# Substitutions in a nanobody designed against a YkuD domain-containing protein

Target, a YkuD domain-containing protein: MRPDVLTRLEEEGHYVFEAGAYNLNIIGVRTPPGEVNTFDDELHVVYRDERGKWIDLCFPCTTDPGLYWLKNPIRRAGTAILKPGQYRGSHKIGLHRGRYTALVQRKPVTVYRDRNRNAVLDMDQNTEQEGIYGINIHHAGHDSHRVDKWSAGCTVIANLNDWEIFMAVVRRAAEIWGDRFTYTLVDSVCAGCGCTPCDCLDQ

Starting nanobody (the binder), numbered sequentially rather than by an antibody scheme: QVQLQESGGGLVQPGGSLRLSCAASGSDISDNVVGWYRQAPGKQREPVAISITPELLFYAEPVKGRFTISRDNAQNKVYLQMNSLKPEDTAVYYCWLKQPSTRGDSWGQGTQVTVSS

In silico complex, binder last:
Amino acid sequence: MRPDVLTRLEEEGHYVFEAGAYNLNIIGVRTPPGEVNTFDDELHVVYRDERGKWIDLCFPCTTDPGLYWLKNPIRRAGTAILKPGQYRGSHKIGLHRGRYTALVQRKPVTVYRDRNRNAVLDMDQNTEQEGIYGINIHHAGHDSHRVDKWSAGCTVIANLNDWEIFMAVVRRAAEIWGDRFTYTLVDSVCAGCGCTPCDCLDQ
Amino acid sequence: QVQLQESGGGLVQPGGSLRLSCAASGSDISDNVVGWYRQAPGKQREPVAISITPELLFYAEPVKGRFTISRDNAQNKVYLQMNSLKPEDTAVYYCWLKQPSTRGDSWGQGTQVTVSS
């Protein structure tokens, strides 16, 4: 009944929005390192609908920079990689690069900087920076299966069809709760035991 | 596994109406996002109408005001009422279902709709 992805938030000590209809939990789930430049992560939007029923919509996405930007960083400090955490009120409805409506960053977030340009995602704690870097939630086009230039650090839903569903839910939530959204990024495995699902209680 | 079977397609004159039906099995449609996509020859498959919940509906701009998606939870069916049909609506129409908490979708085999004089 209650979506399992909410357990990952609780395991990390993050807040879960449970009261009222369309009180969104927008959750990026970063898969352990695999093939760079693919949409192998998940974006979940989790909420109670107007019937009080738990809804969990799961969309293929990336939470990581694409191969082009890892090799060709805009900044000398390296390409931004969003650090897992809960960023309360971090996003609002706005124009992604002035072109189309998306969820745009409005408050500081913490990023790592990938400095080695070897097409590998480096999450070195010594590179952490906090700021407004345009870490938005937006989409890749119709036929995207590789991240390439679609993400320089943004969370990117893999296809436009999923994007339309996501934004319909976002707009409904904004009608009820206003235009401020929390983004939570978690790893898919338990930090304590490294398992999926968590088996810490067994040990 | 979810299985979807469309029916109700056919040939119709401009201005006419059709009602597409999709019978679902293997999952309860009340728990799912359900909808209709279409694909014209040489074009990409595109969304037409999606019921995210019974109360939260999405319609593509070209079909707003002409098409209506609905559910029959008792029969586990999804419908697309298509009114004021235009030649541009000619396509194969696919029933579509997205289960909660999964990345994957389920698709029907499609039903042809042809709007022609």
């Amino acid at each position: 009944m209650r979506p399992d992805v909410l357990t990952r938030l609780e395991e990390e000590g993050h807040y879960v929005f449970e009261a009222g209809a369309y009180n969104l939990n927008i959750i990026g789930v970063r898969t352990p390192p695999g093939e760079v430049n693919t949409f192998d992560d998940e974006l979940h939007v989790v909420y109670r609908d107007e019937r009080g029923k738990w809804i969990d919509l799961c969309f293929p996405c990336t939470t990581d920079p694409g191969l082009y930007w890892l090799k060709n960083p805009i900044r000398r400090a390296g390409t931004a990689i969003l650090k897992p955490g809960q960023y309360r009120g971090s996003h609002k409805i706005g124009l992604h690069r002035g072109r189309y409506t998306a969820l745009v960053q409005r408050k500081p977030v913490t990023v790592y900087r990938d400095r080695n340009r070897n097409a590998v995602l480096d999450m070195d704690q010594n590179t952490e920076q906090e700021g407004i870097y345009g870490i938005n939630i937006h989409h890749a086009g119709h036929d995207s299966h590789r991240v390439d230039k679609w993400s320089a650090g943004c969370t990117v839903i893999a296809n436009l069809n999923d994007w339309e569903i996501f934004m319909a839910v976002v707009r409904r939530a904004a009608e009820i709760w206003g235009d401020r959204f929390t983004y939570t990024l978690v790893d898919s495995v338990c930090a304590g035991c490294g398992c999926t699902p968590c088996d810490c209680l067994d040990q | 596994q979810v299985q979807l079977q469309e029916s109700g397609g056919g040939l119709v004159q401009p201005g006419g109406s059709l009602r597409l039906s999709c019978a679902a099995s293997g999952s309860d449609i009340s728990d799912n996002v359900v909808g209709w996509y279409r694909q014209a020859p040489g074009k990409q498959r595109e969304p037409v109408a999606i019921s995210i919940t019974p109360e939260l509906l999405f319609y593509a701009e070209p079909v707003k005001g002409r098409f209506t998606i609905s559910r029959d939870n008792a029969q586990n069916k999804v419908y697309l009422q298509m009114n004021s049909l235009k030649p541009e609506d000619t396509a194969v129409y696919y029933c579509w279902l997205k289960q909660p908490s999964t990345r994957g979708d389920s698709w029907g085999q499609g039903t042809q709709v042809t709007v022609s004089s």

All structures and outcomes here are computational predictions, untested by experiment.

## Trial 1: I52L

The binder's Ile52, in CDR2, rests against the target's helical residues Ile165 and Val169. The model predicts that I52L greatly weakens the interface, so the starting design remains the baseline.

Leucine only grazes the target's Leu57, Ile165, Ala168 and Val169, and the binder's Ile50 and Leu56 also lose hydrophobic contacts. Both isomers are nonpolar, so the difference probably lies in shape: isoleucine branches closer to the backbone.

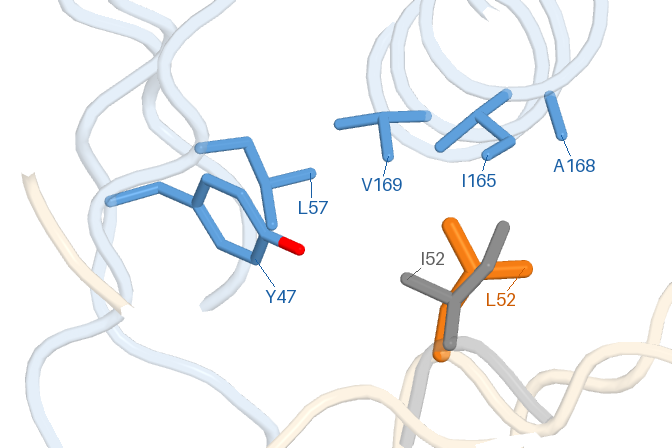
I52L near target Ile165 and Val169, with the old side chain gray, the new one orange and target residues blue. Each close-up shows one of several predicted models, with close polar atoms joined by dashes; some don't hold up in repeat predictions, and the text doesn't count them.

## Trial 2: V33L, S101I and T102V

The binder's Val33 (CDR1) and Thr102 (CDR3) lightly brush target Leu57 and Cys58, respectively. Its Ser101 (CDR3) hydrogen-bonds to target Asp56, both backbone to backbone and through a second bond. Built from the baseline, this variant is predicted to be the weaker binder and is dropped.

Leu33 now lies against target Leu57, but Val102 has no stable contact and Ile101 loses both hydrogen bonds. Those bonds may outweigh the added packing, although the substitutions cannot be judged separately.

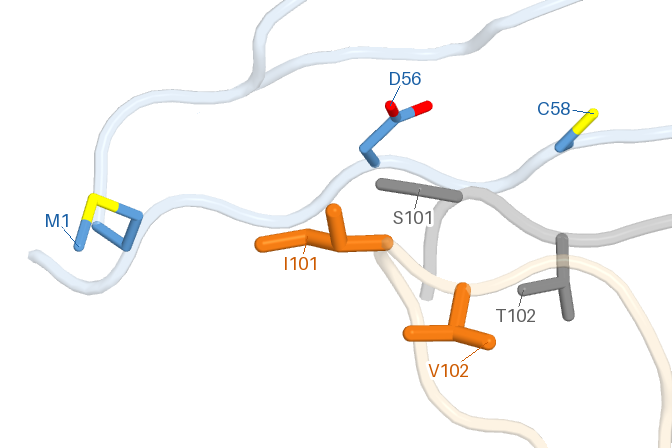
S101I and T102V near target Met1, Asp56 and Cys58.

## Trial 3: D31S, T53E and K98L

The binder's Asp31 (CDR1) forms a salt bridge with target Lys53. Its Thr53 (CDR2) touches target Asp49 and hydrogen-bonds to Glu50, while its Lys98 (CDR3) bonds to the target's Cys58 backbone and lies against Phe59. Swapping in all three is expected to leave a much weaker binder, and the baseline stands.

The complex cannot be modelled reliably. Removing polar partners while putting glutamate beside two target acids is a plausible cause.

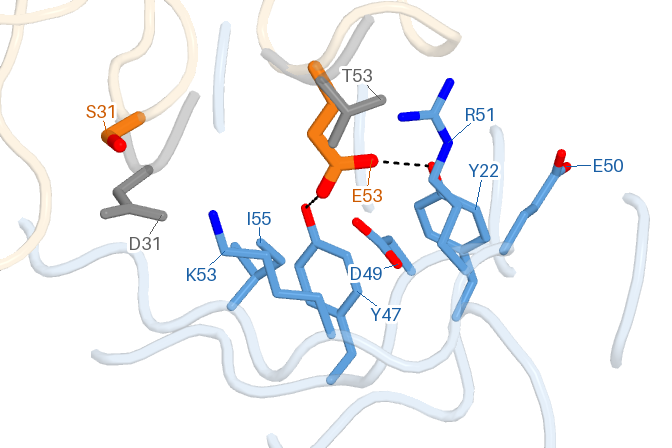
T53E and D31S near target Asp49, Glu50 and Lys53.

## Trial 4: Q99K

The binder's Gln99, in CDR3, has no persistent contact with the target. The predicted effect of Q99K is that binding stays about the same, and it is not adopted.

Lysine finds no partner either, which probably explains why the added charge matters little.

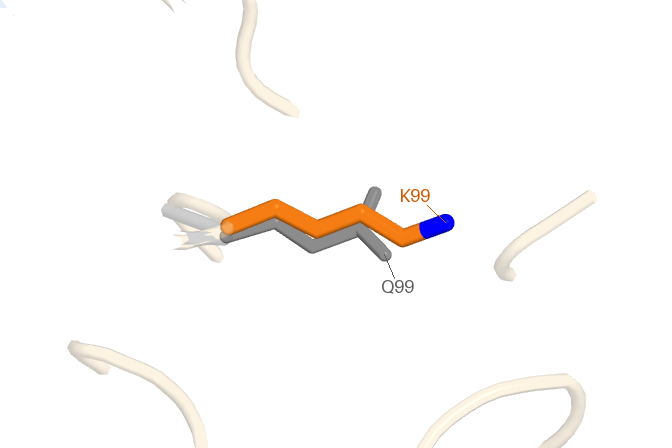
Q99K, with no target residue close enough to be drawn.

## Trial 5: S30Y, I52H and E55L

The binder's Ser30 (CDR1) skims target Arg51 and Lys53, and its Ile52 sits on Ile165 and Val169. Its Glu55 (CDR2) touches target Glu50, with a backbone hydrogen bond. According to the model, the combination severely weakens the interface, so it is discarded.

No dependable binding arrangement emerges. A polar histidine on the hydrophobic helix face is a reasonable suspect, but is not tested alone.

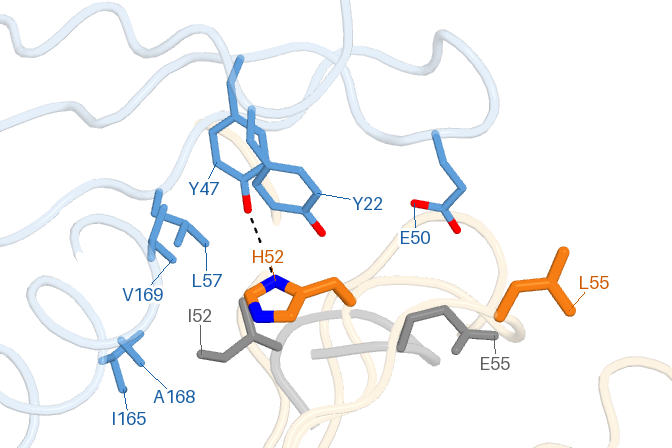
I52H and E55L near target Glu50, Ile165 and Val169.

## Trial 6: S101E

This substitution replaces the binder serine that hydrogen-bonds to target Asp56. The variant, made from the baseline, is predicted to bind far more weakly and is set aside.

Glu101 touches target Pro3 and Asp56 but loses both hydrogen bonds, and its negative charge sits near Asp4 and Asp56. Repulsion and lost backbone pairing probably both contribute.

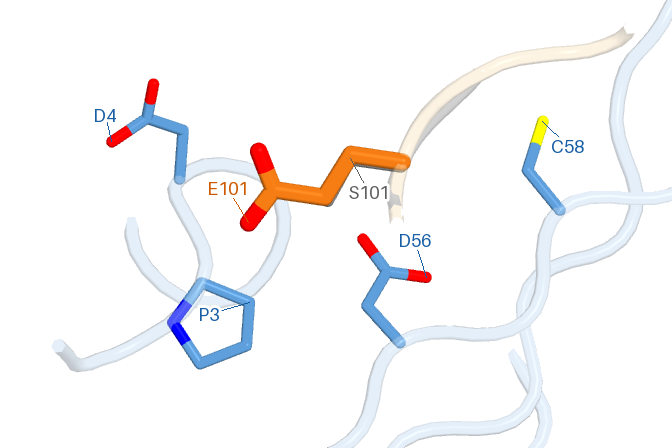
S101E near target Pro3, Asp4 and Asp56.

## Trial 7: F58L

The binder's Phe58, in CDR2, lies against Glu164 on the target helix. Swapping in leucine is expected to give a stronger binder, and F58L joins the baseline.

Leu58 contacts target Ile165 and Ala168 instead. The smaller side chain apparently reaches a nonpolar patch that suits it better than the charged glutamate suited the ring.

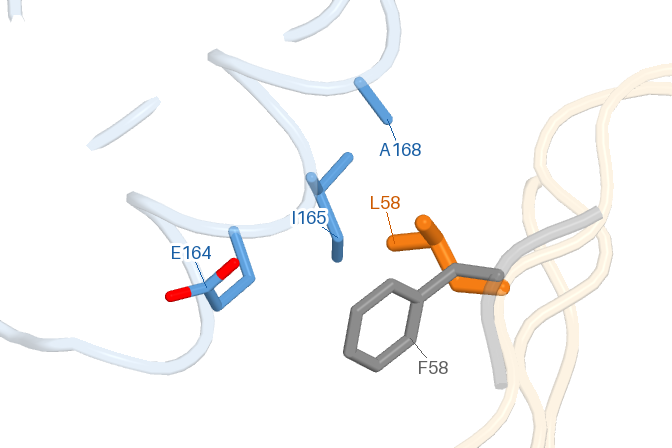
F58L near target Glu164, Ile165 and Ala168.

## Trial 8: P54E, L58D and T102S

The binder's Pro54 (CDR2) rests on target Arg51, its Leu58 covers Ile165 and Ala168, and its Thr102 just reaches Cys58. The predicted effect of these substitutions is much weaker binding, so the baseline is retained.

Glu54 gains a salt bridge with target Arg51, and Ser102 changes little. Asp58, however, makes only glancing contact with target Glu164 and Ala168, and the binder's Pro47 and Ile50 lose their contacts with the helix. A charge on this nonpolar patch may cost more than the salt bridge returns.

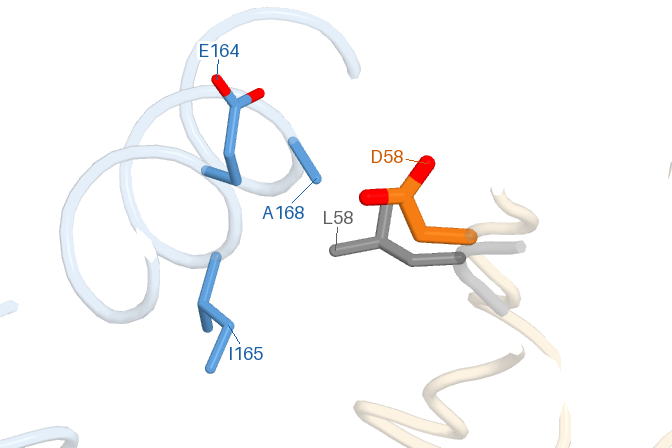
L58D near target Glu164, Ile165 and Ala168.

## Trial 9: I52L, L58G and S101R

The binder's Ile52 and Leu58 both lean on the target helix, while its Ser101 pairs with target Asp56. The model indicates that this set greatly weakens the interface, and it is not kept.

Leu52 shifts onto target Ala168, and Gly58 has no lasting contact. Arg101 keeps the backbone pairing and adds a bond to the target's Met1 backbone. Lost helix packing is the likelier explanation, since I52L alone is already costly.

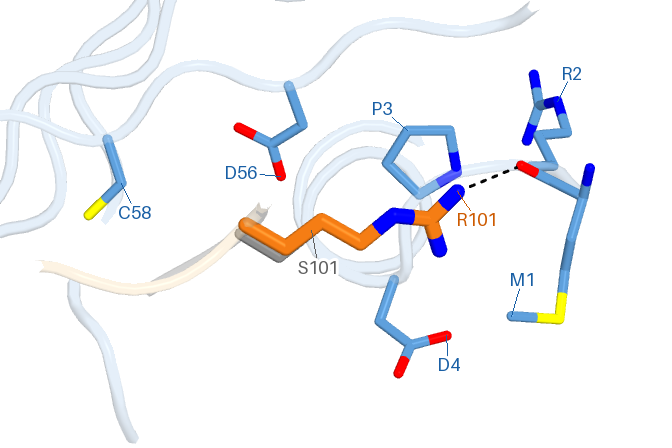
S101R near target Met1, Pro3 and Asp56.

## Trial 10: S101G

The binder's Ser101 touches target Asp56 and makes two hydrogen bonds to it. Derived from the baseline, the glycine variant is predicted to be neither stronger nor weaker, and serine stays.

Gly101 retains only the backbone-to-backbone bond. This suggests that the main-chain pairing matters more than the serine hydroxyl.

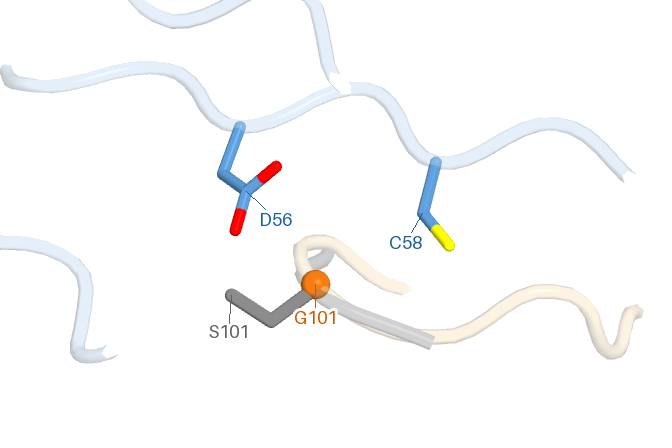
S101G near target Asp56 and Cys58.

## Trial 11: E55L

The binder's Glu55 touches target Glu50, bringing like charges together. Swapping in leucine should leave a binder of similar predicted strength, so the baseline is unchanged.

Leu55 keeps the contact without the charge, implying that any repulsion here is minor. Its tolerance also points toward S30Y or I52H as the difficulty in trial 5.

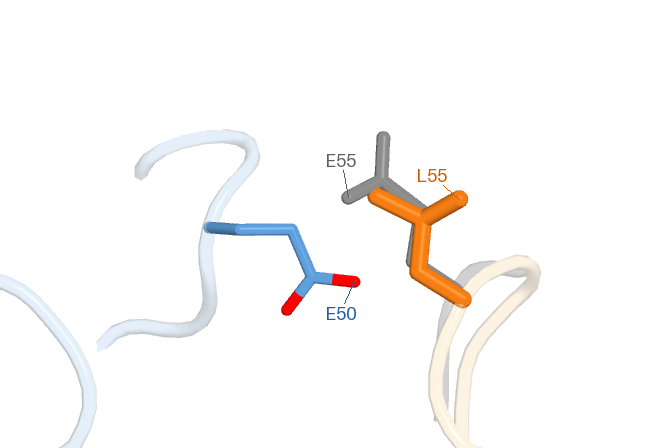
E55L beside target Glu50.

## Trial 12: I52L, L58T and S101A

In the baseline, binder Ile52 and Leu58 share target Ile165, and binder Ser101 bonds to target Asp56. The computed effect of replacing all three is far weaker binding, and the variant is dropped.

Ala101 preserves the backbone pairing, and Leu52 contacts target Ile165 and Ala168. Thr58 scarcely reaches Ala168, however, and the binder's Pro47 and Ile50 lose their helix contacts. Disturbed packing on the helix again seems responsible.

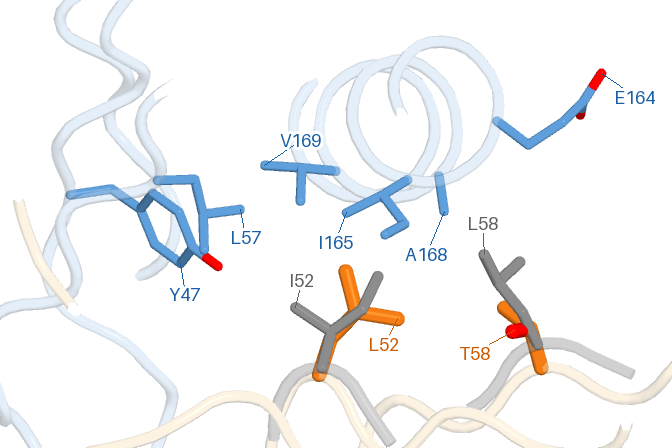
I52L and L58T near target Ile165, Ala168 and Val169.

## Trial 13: S30D, P100L and R103T

The binder's Ser30 makes a backbone hydrogen bond to target Lys53. In CDR3, its Pro100 grazes target Asp56, and its Arg103 touches Glu42 and Pro60 and bonds to the Phe39 backbone. The model predicts that these substitutions strengthen the interface, and all three enter the baseline.

Asp30 forms salt bridges with target Arg51 and Lys53. Leu100 settles on target Ile55, and Thr103 fits against Cys58, Phe59 and Pro60. Complementary charge and added nonpolar contact could both help, but no substitution can be credited alone.

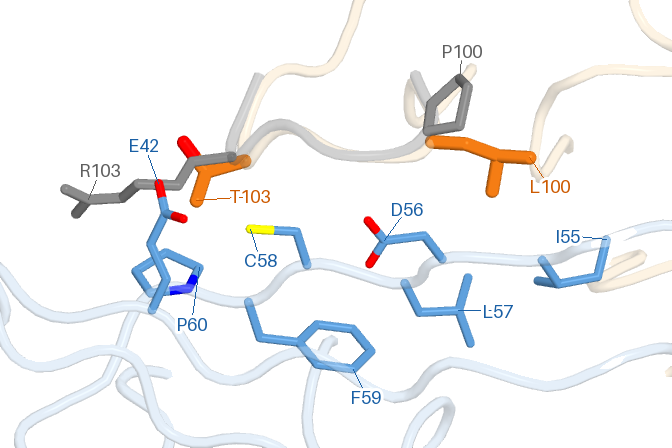
R103T and P100L near target Ile55, Cys58, Phe59 and Pro60.

## Trial 14: D30E, D31I and L100Y

The binder's Asp30 pairs with target Arg51 and Lys53, its Asp31 with Lys53, and its Leu100 rests on Ile55. Built from the baseline, this variant has about the same predicted affinity and is not carried forward.

Glu30 bridges only to target Lys53, and Ile31 makes no stable contact, while Tyr100 spans target Ile55 and Leu57. Broader packing may offset the lost salt bridges, or those bridges may contribute little.

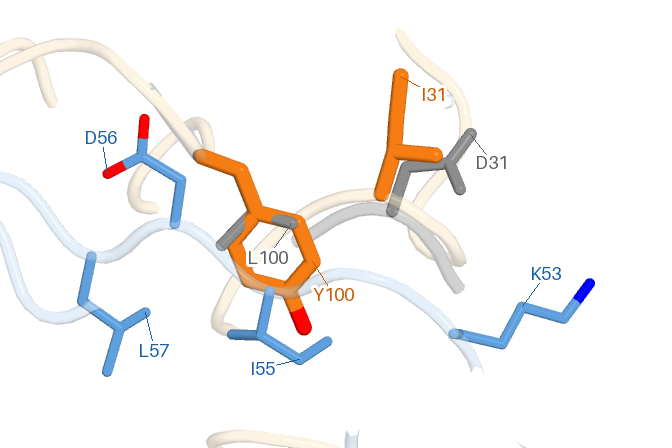
L100Y and D31I near target Lys53, Ile55 and Leu57.

## Trial 15: D30S, T53S and L58V

The binder's Asp30 bridges target Arg51 and Lys53, its Thr53 touches Asp49 and Ile55, and its Leu58 covers Ile165 and Ala168. Swapping in this trio is expected to leave an equally good binder, and the baseline holds.

Ser30 has only a backbone bond to target Arg51, and Val58 makes faint contact with Ala168. Ser53 gains hydrogen bonds to target Tyr22 and Glu50, which may compensate, though the contacts do not settle this.

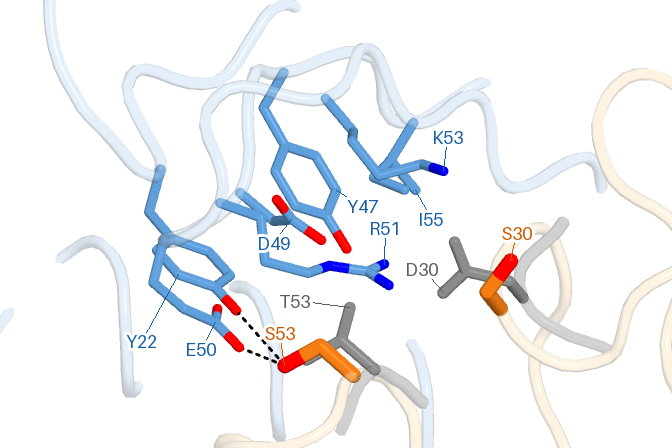
T53S and D30S near target Tyr22, Glu50, Arg51 and Lys53.

## The resulting design

The best design comes from trial 13 and carries S30D, F58L, P100L and R103T. It is predicted to bind far better than the starting nanobody, with a confidently modelled interface.

Final sequence: QVQLQESGGGLVQPGGSLRLSCAASGSDIDDNVVGWYRQAPGKQREPVAISITPELLLYAEPVKGRFTISRDNAQNKVYLQMNSLKPEDTAVYYCWLKQLSTTGDSWGQGTQVTVSS

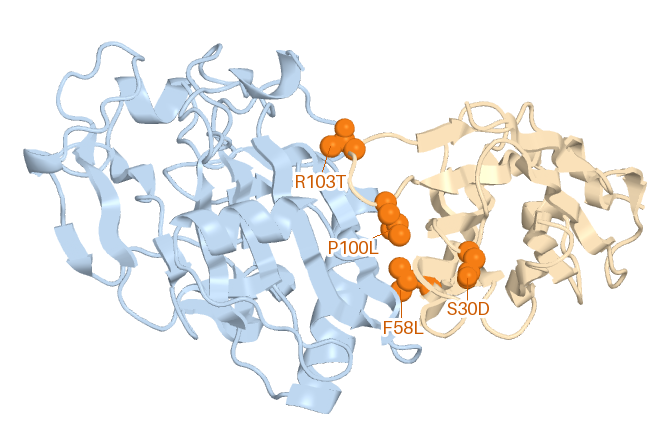
The final complex, with the target pale blue, the binder pale orange and side chains that differ from the start as orange spheres.

## What this target wants from a binder

The predictions favor well-fitted hydrophobic side chains on the target helix at Ile165, Ala168 and Val169, supplied by binder Ile50, Ile52, Leu56, Leu58 and Trp96. Position 52 prefers isoleucine to leucine. Position 58 prefers leucine to phenylalanine and tolerates valine in one combination, whereas aspartate, glycine and threonine appear only in much poorer variants.

Along the target strand from Ile55 to Pro60, the predictions favor backbone pairing between binder position 101 and target Asp56, which serine or glycine supports. Around it, the best design places leucine at 100, lysine at 98 and threonine at 103. Acids at binder positions 30 and 31 complement target Arg51 and Lys53, but each can be replaced in some combinations.

The main things to avoid are disrupted helix packing and an acidic residue at binder position 101, beside target Asp4 and Asp56.